A nanobody against a Lactiplantibacillus plantarum response regulator

The target was a response regulator from Lactiplantibacillus plantarum, possibly a single domain of it: MKVFISDDQEQQRLWLNDIITAQLEALHFNYELVSVWQPTDVLAAVKDGGGPNLYFLDIVLQREINGIQLACKIRDYDPDGFIVYVTVRDDMIPDTLSAMTTPTGFISKTNMFDKAKFVPEVQRVLQVVKKTVRYVTAIC

The starting binder was a nanobody (VHH) of 114 residues: QVQLVESGGGLVQAEGSLRLSCLVSGDVSFSGLKGWYRQAPGKQREFVARILYDGSIEYADSVRGRFTISKDNSKKTLYLQMGSLQPEDTAVYYCRLISSRDYWGQGTQVTVSS

Predicted starting complex, target first:
């Protein structure tokens, strides 16, 4: 499973890489961390196939498209992908639903540097992903 | 371009010590997650020790108290001091850096004889 993190702020991106990696390993995921973050680079990597993948997307990207538009484009190549929005824009939750991105979850960035508050949110989302993957594997 | 080169592995007796080094070369930031992982024959690669972006240090339970991770930012070098080595510590040890990409070294063999 490829794991993508799209956030245009390097410090936040490096921190997200660290926390998400630690939780993926604690939950025994078989994963490859893909640290490209620009919408064009993410889409280029997704076109190689190999889904379902896991995407942590900030809604606010200082680029030609935002994280919701990126999620819509990802769905063209990875219809079963797990999309998680990680953003300060909790006011945009209705927009993610209206765009039919079918997100796995939302995580607020408000306390992202406080491990005690942020780690449980990441764990909750990863447990949903793990349950879904185990169900598919058990049927096959 | 970017290379992670491990060194310091070898054959050692039980209760012995080794110091691993990982030199990071190329145009890459040395500020993300840096860590050591290991893979024993027939097993999955496992976490050993890491230094996070905020400088906090984490150890796998199996090595806590025996291994010490450290770094030298000026040399872009990561270290693993391994003490009280046991036969179950026998593995290929890999250096990892998460920066612009997820970088891995080629590994160095550590063999602990009983």
């Amino acid at each position: 499973m490829k794991v993508f993190i799209s956030d245009d702020q390097e410090q936040q991106r490096l921190w997200l890489n660290d926390i998400i990696t630690a939780q993926l390993e604690a939950l025994h995921f078989n994963y490859e961390l893909v640290s490209v973050w620009q919408p064009t680079d993410v889409l280029a990597a997704v076109k190689d196939g190999g889904g379902p993948n896991l995407y942590f997307l900030d809604i606010v990207l200082q680029r030609e498209i935002n994280g919701i538009q990126l999620a819509c484009k990802i769905r063209d190549y990875d219809p079963d992908g797990f999309i998680v929005y990680v953003t300060v824009r909790d006011d945009m939750i209705p927009d993610t639903l209206s765009a039919m991105t079918t997100p796995t979850g939302f995580i607020s960035k408000t306390n992202m540097f406080d491990k005690a508050k942020f780690v449980p949110e990441v764990q909750r989302v990863l447990q949903v992903v793990k349950k879904t993957v185990r169900y598919v594997t058990a049927i096959c | 371009q970017v290379q992670l080169v491990e060194s310091g592995g070898g054959l050692v007796q039980a209760e012995g010590s080794l110091r691993l080094s990982c030199l990071v070369s190329g145009d890459v930031s040395f500020s993300g997650l840096k860590g050591w992982y290991r893979q024993a024959p027939g097993k999955q690669r496992e976490f050993v020790a890491r230094i996070l972006y905020d400088g906090s240090i984490e150890y796998a339970d199996s090595v806590r108290g025996r291994f010490t991770i450290s770094k030298d930012n000026s040399k872009k070098t990561l270290y693993l001091q391994m003490g009280s080595l046991q036969p179950e510590d026998t593995a290929v040890y890999y250096c990892r850096l998460i920066s612009s990409r997820d970088y891995w070294g080629q590994g160095t063999q550590v063999t602990v004889s009983s």

The site combined a helical face of the target, from Gln11 to Glu25, with the neighboring strand around Tyr31 and Leu33. The binder's CDR1 and CDR2 lay against the helix, CDR3 reached across to the strand, and framework Tyr37 hydrogen-bonded to target Glu25. Both chains are numbered sequentially, without an antibody numbering scheme.

All structures and binding changes here were computed predictions, not measurements. Each variant was made from the baseline, the best design up to that point, and compared with it.

The first substitution was Ser31→Gly in CDR1, where the serine had only grazed target Leu14. The variant was predicted to grip the target worse, and it could not be placed with confidence. So faint a contact hardly explained the loss, though glycine may have loosened the loop.

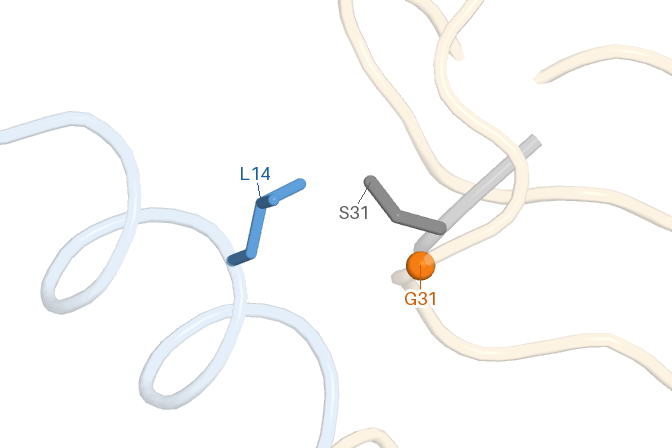
Ser31→Gly beside target Leu14, with the old side chain in gray, the new one in orange and the target's residues in blue. In every panel, a dashed line is a polar contact in that particular model; the discussion ignores those that don't recur across predictions.

Ser99→Ile changed a CDR3 residue that lightly touched target Leu14, Asn17 and Ser35. Against the baseline, it likely lost on binding by a wide margin. No reliable pose emerged. Isoleucine branches right beside the backbone and cannot hydrogen-bond through its side chain, and either feature may have suited this partly polar spot poorly.

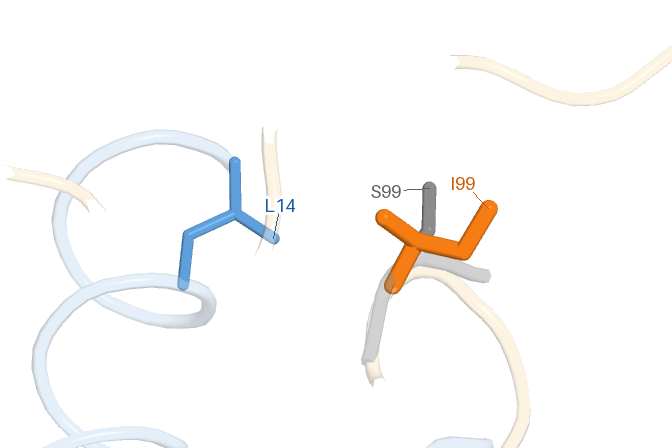
Ser99→Ile near target Leu14.

The next variant combined Leu33→Asn, Arg96→Trp, Ser99→Trp and Arg101→Lys. In CDR1, the binder's Leu33 had packed on target Asp18 and Thr21, with a backbone hydrogen bond to Asp18. In CDR3, Arg96 had formed a salt bridge with target Glu25 and a hydrogen bond to Tyr31, while Ser99 and Arg101 had only skimmed the surface. The predicted outcome for binding was a steep decline, with no dependable placement. Losing both a salt bridge and a packing side chain was a plausible cause, but the four effects could not be separated.

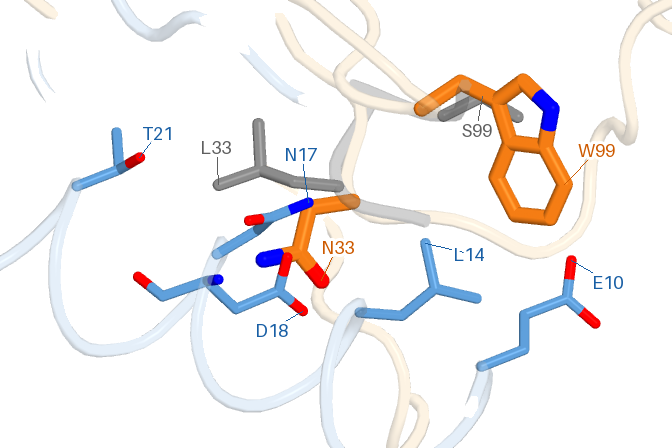
Ser99→Trp and Leu33→Asn, laid onto the baseline pose, with target Glu10, Leu14, Asn17, Asp18 and Thr21.

Leu33→Thr altered that same CDR1 leucine alone, over target Asp18 and Thr21. Predicted affinity fell sharply, and the binder's position became uncertain. Threonine is shorter and more polar, so it probably could not cover the helix as leucine had.

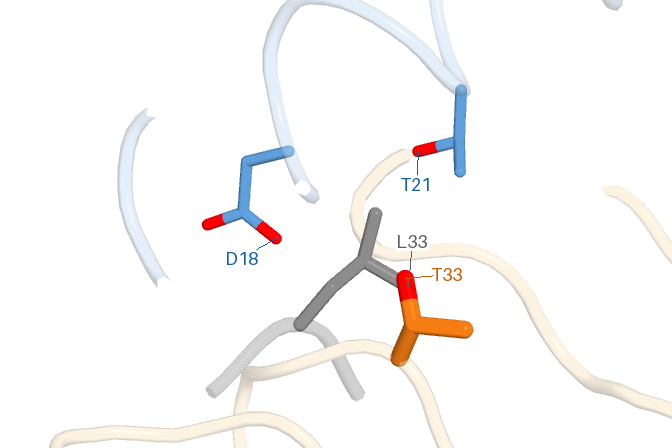
Leu33→Thr beside target Asp18 and Thr21.

Gly32→Arg, Arg50→Phe, Leu52→Tyr and Ile98→Leu came together. Gly32 had brushed target Leu14 and Asp18. In CDR2, Arg50 had packed on target Ala22 and paired with Glu25, and Leu52 had rested on Asp18. Ile98 in CDR3 had packed on target Asn17, Thr21 and Leu33. This binder was predicted to grip far worse and had no convincing pose. Phenylalanine cannot form a salt bridge, which may have contributed.

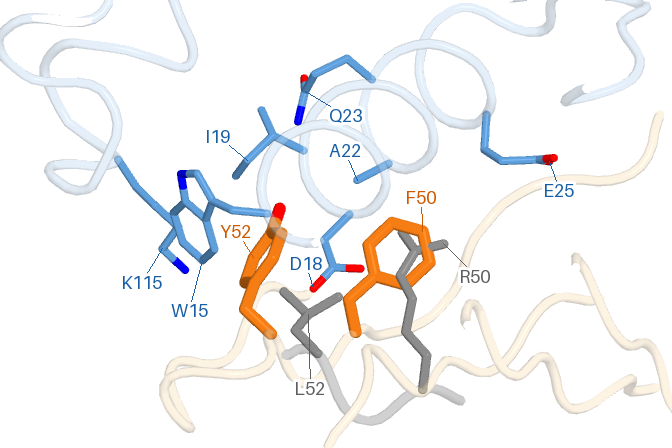
Leu52→Tyr and Arg50→Phe among target Trp15, Asp18, Ala22 and Glu25.

Ser100→Gly removed a CDR3 side chain from a residue in marginal contact with target Ser35. It likely lost to the baseline on binding, and the complex was not confidently modelled. As at binder position 31, the contacts offered little explanation, and added flexibility was one possibility.

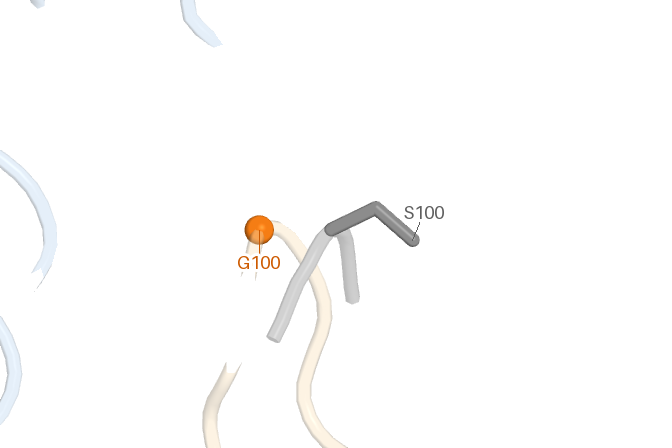
Ser100→Gly, with no target residue close enough to be drawn.

CDR2 then received Arg50→Lys, Tyr53→Pro, Asp54→Ser and Glu58→Gln. Arg50 had paired with target Glu25, and Tyr53 had packed on Gln11 and Leu14 while its backbone hydrogen-bonded to Asp18. Asp54 had lain against target Trp15, and Glu58 had just reached Ala22. The result was a large decline in predicted binding, without a trustworthy pose. Proline has neither an aromatic ring nor a backbone NH, making it a reasonable suspect, though it was not tested alone.

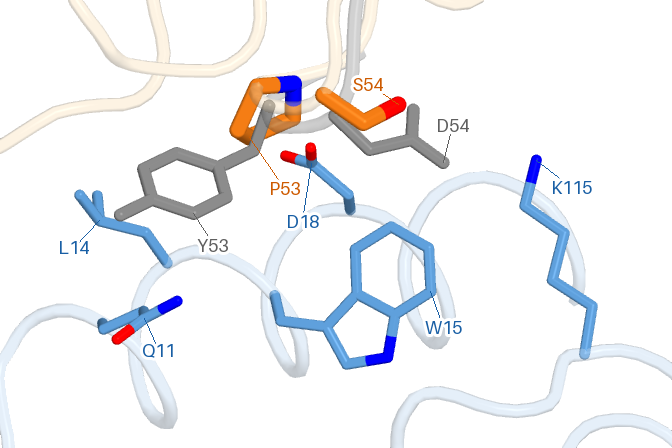
Tyr53→Pro and Asp54→Ser, laid onto the baseline pose, with target Gln11, Leu14, Trp15, Asp18 and Lys115.

Another variant carried Leu52→His, Ile98→Tyr, Ser99→Leu and Asp102→Met. Leu52 had packed on target Asp18, Ile98 had bridged helix and strand, Ser99 had made only glancing contacts, and Asp102 in CDR3 had rested on target Leu33. Modelled affinity dropped a long way, and no clear binding arrangement was found. Tyrosine may have been too large for the space Ile98 filled, but any of the four could have been responsible.

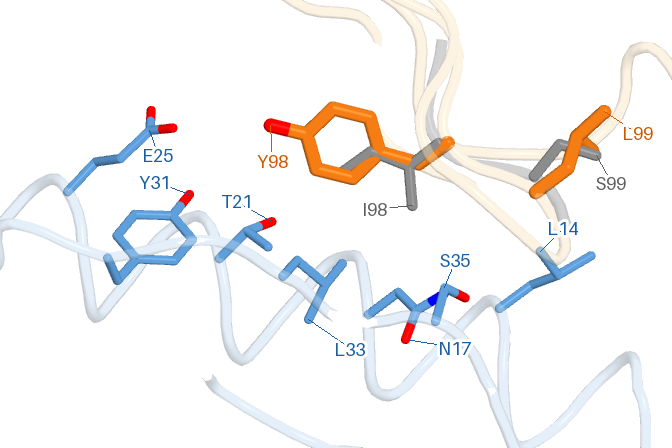
Ile98→Tyr and Ser99→Leu with target Leu14, Asn17, Thr21, Tyr31 and Leu33.

Leu33→Lys, Ile98→His, Ser99→Gln and Ser100→His replaced both aliphatic residues that packed on target Thr21, along with the two lightly engaged CDR3 serines. The variant was expected to hold the target much less well, and its placement was unresolved. Putting charged or polar groups into the nonpolar cover over Thr21 may have been costly.

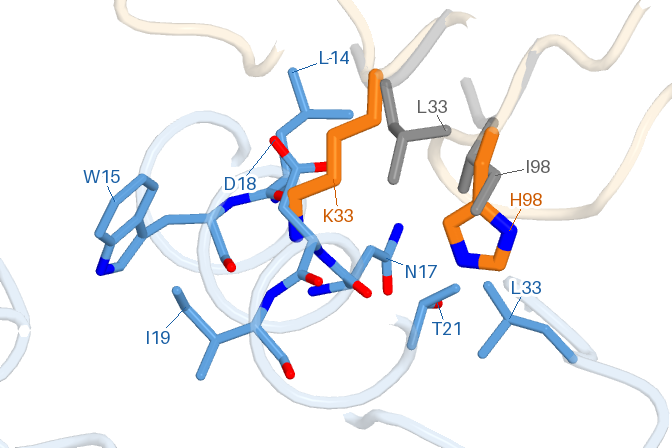
Leu33→Lys and Ile98→His, laid onto the baseline pose, with target Leu14, Asn17, Asp18, Thr21 and Leu33.

Leu33→Asp returned to the CDR1 residue lying on target Asp18 and Thr21. It likely lost heavily to the baseline on binding, again without a credible pose. Aspartate would give up the leucine's packing and bring a negative charge near target Asp18. Together with the threonine result, this suggested a need for a sizeable nonpolar side chain.

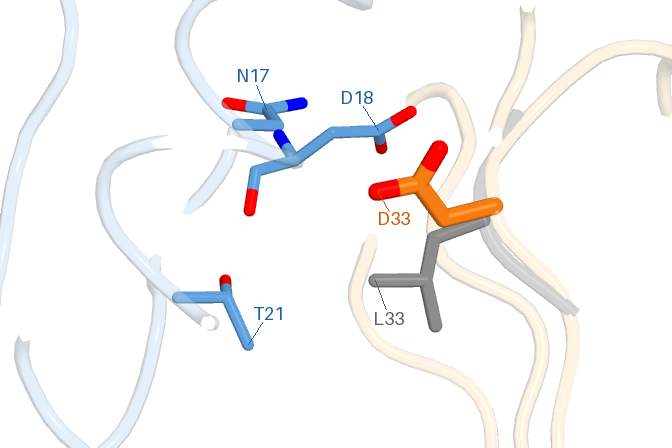
Leu33→Asp, laid onto the baseline pose, with target Asn17, Asp18 and Thr21.

Asp102→Glu lengthened the acidic CDR3 residue that packed on target Leu33. The computed outcome was a severe decline in binding, and the binder could not be positioned reliably. The old contact did not account for so large an effect, although a longer reach may have pushed the charge against the nonpolar strand surface.

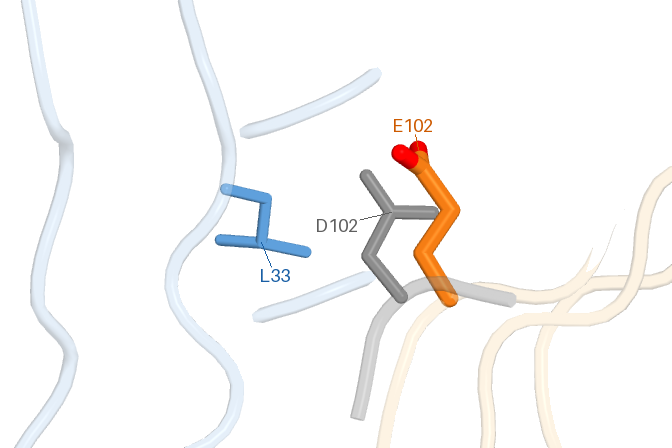
Asp102→Glu beside target Leu33.

Asp54→Thr, Ser56→Phe, Ser100→Phe and Asp102→Trp spanned CDR2 and CDR3. The aspartates had packed on target Trp15 and Leu33 respectively, and the serines had grazed target Lys115 and Ser35. Predicted affinity fell steeply, leaving no well-defined complex. Three new aromatic rings may have been too much to accommodate at once.

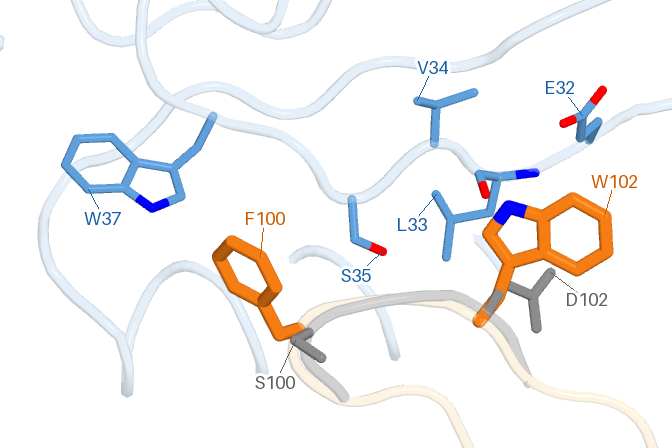
Ser100→Phe and Asp102→Trp, laid onto the baseline pose, with target Glu32, Leu33, Val34, Ser35 and Trp37.

Arg96→Gln singled out the CDR3 arginine that bonded to target Glu25 and Tyr31. This binder was predicted to grip far worse, and its pose was uncertain. Glutamine can still hydrogen-bond but is shorter and neutral, so arginine's charge and reach probably mattered.

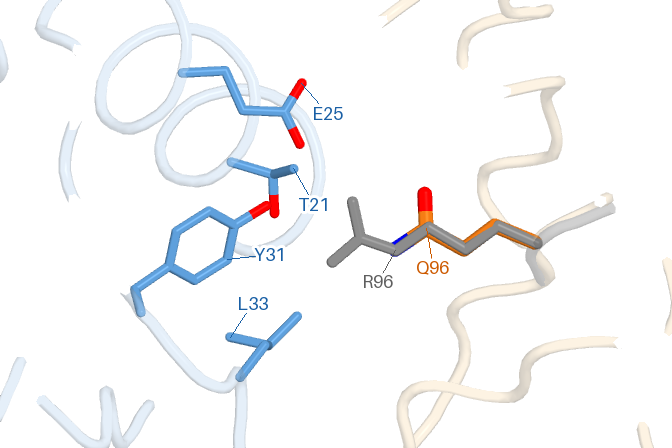
Arg96→Gln, laid onto the baseline pose, with target Thr21, Glu25, Tyr31 and Leu33.

Leu52→Ile, Tyr53→Arg, Glu58→Arg and Ser99→Asn were made together. Leu52 had packed on target Asp18 and Tyr53 on Gln11 and Leu14, whereas Glu58 and Ser99 had scarcely met the target. Against the baseline, the variant likely lost badly on binding and gave no secure placement. Removing the ring from target Leu14 may have played a part.

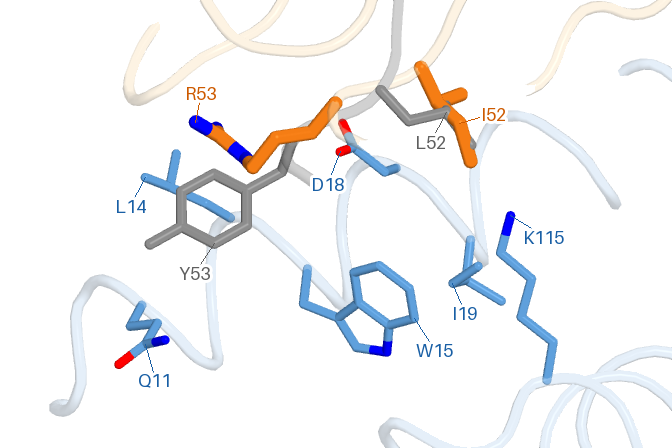
Tyr53→Arg and Leu52→Ile with target Gln11, Leu14, Trp15, Asp18 and Lys115.

Arg50→Asp reversed the charge of the CDR2 residue that lay on target Ala22 and paired with Glu25. The outcome was a large predicted decline in binding, with no confidently modelled complex. The substitution probably turned attraction to Glu25 into repulsion and also gave up arginine's packing on Ala22.

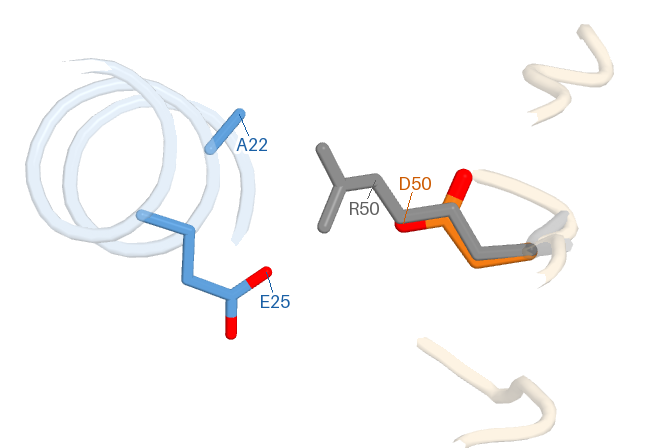
Arg50→Asp, laid onto the baseline pose, with target Ala22 and Glu25.

Leu52→Asn, Ser56→Leu, Ser99→Tyr and Asp102→Met were applied to the baseline, still the starting design. Leu52 had packed on target Asp18 and Asp102 on target Leu33. Ser56 had brushed target Lys115, and Ser99 had brushed Leu14, Asn17 and Ser35. Predicted affinity rose, and all four substitutions entered the baseline.

Tyr99 packed on target Glu10 and Leu14, hydrogen-bonded to Glu10 and made a backbone hydrogen bond to Asn17. Met102 covered target Tyr31 as well as Leu33, while Asn52 and Leu56 kept their predecessors' contacts. Binder Ser100 gained a backbone-to-backbone hydrogen bond with target Ser35, and Arg101 packed on Val34. In exchange, binder Tyr37 and Arg50 lost their packing on Glu25 and Ala22, and Arg96 lost its hydrogen bond to Tyr31.

Tyrosine plausibly suited position 99 by offering a ring to Leu14 and a hydroxyl to Glu10, a combination none of the other replacements had. Methionine likewise seemed a good match for the nonpolar strand residues. Neither was isolated, however, and Met102 had also appeared in a variant that fared poorly.

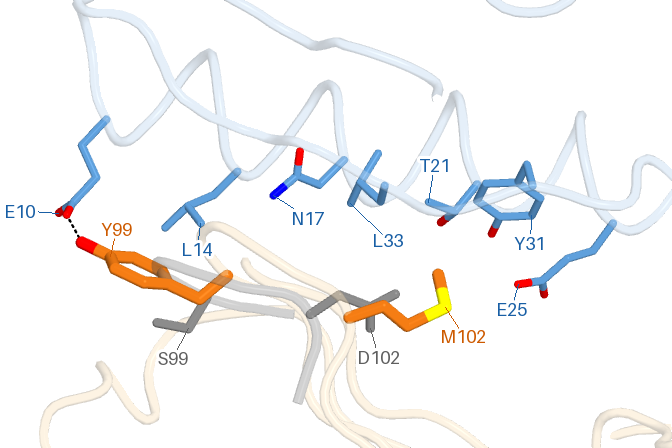
Ser99→Tyr and Asp102→Met with target Glu10, Leu14, Asn17, Tyr31 and Leu33.

Arg101→Tyr changed the CDR3 residue that now packed on target Val34. This binder was predicted to grip the target better and became the baseline. Tyr101 packed on both Val34 and Val36, and its flat, uncharged ring probably suited the two valines better than arginine had. Elsewhere, binder Asp54 gained a backbone hydrogen bond to target Asp18 and a salt bridge with Lys115. The binder's Leu33 shifted its packing from Asp18 to Thr21, and Ile98 lost its packing on Thr21.

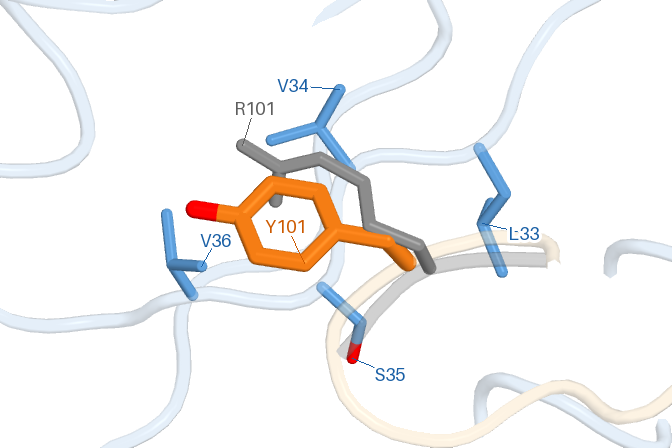
Arg101→Tyr with target Leu33, Val34, Ser35 and Val36.

That variant was the best overall, carrying Leu52→Asn, Ser56→Leu, Ser99→Tyr, Arg101→Tyr and Asp102→Met: QVQLVESGGGLVQAEGSLRLSCLVSGDVSFSGLKGWYRQAPGKQREFVARINYDGLIEYADSVRGRFTISKDNSKKTLYLQMGSLQPEDTAVYYCRLIYSYMYWGQGTQVTVSS

Its predicted binding was far better than that of the start, although the interface was modelled with only moderate confidence. The contacts that binder Tyr37, Arg50 and Arg96 had lost earlier were present again. Binder Asp54 sat close to the like charge of target Asp18, a possible weak point.

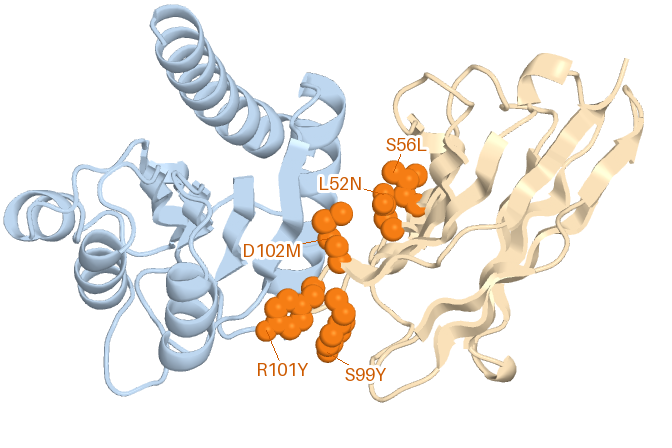
The final complex, with the target in pale blue, the binder in pale orange and the side chains that differ from the start as orange spheres.

On the helix, the predictions favored arginines at binder positions 50 and 96 around target Glu25, supported by Tyr37, and a leucine at binder position 33 over Thr21. Single substitutions backed both arginines and the leucine. Tyr53 on target Gln11 and Leu14, Asp54 on Trp15 and Ile98 on target Leu33 also carried the interface, but they were only ever changed in groups.

In CDR3, the predictions favored a tyrosine at 101 over target Val34 and Val36. Less certainly, they favored a tyrosine at 99 reaching Glu10 and Leu14, and a methionine at 102 over Tyr31 and Leu33. They went against removing or reversing the positive charge near target Glu25, and against short polar or acidic residues at binder position 33. They also disfavored isoleucine at 99, glutamate at 102, and glycine in place of the serines at 31 and 100.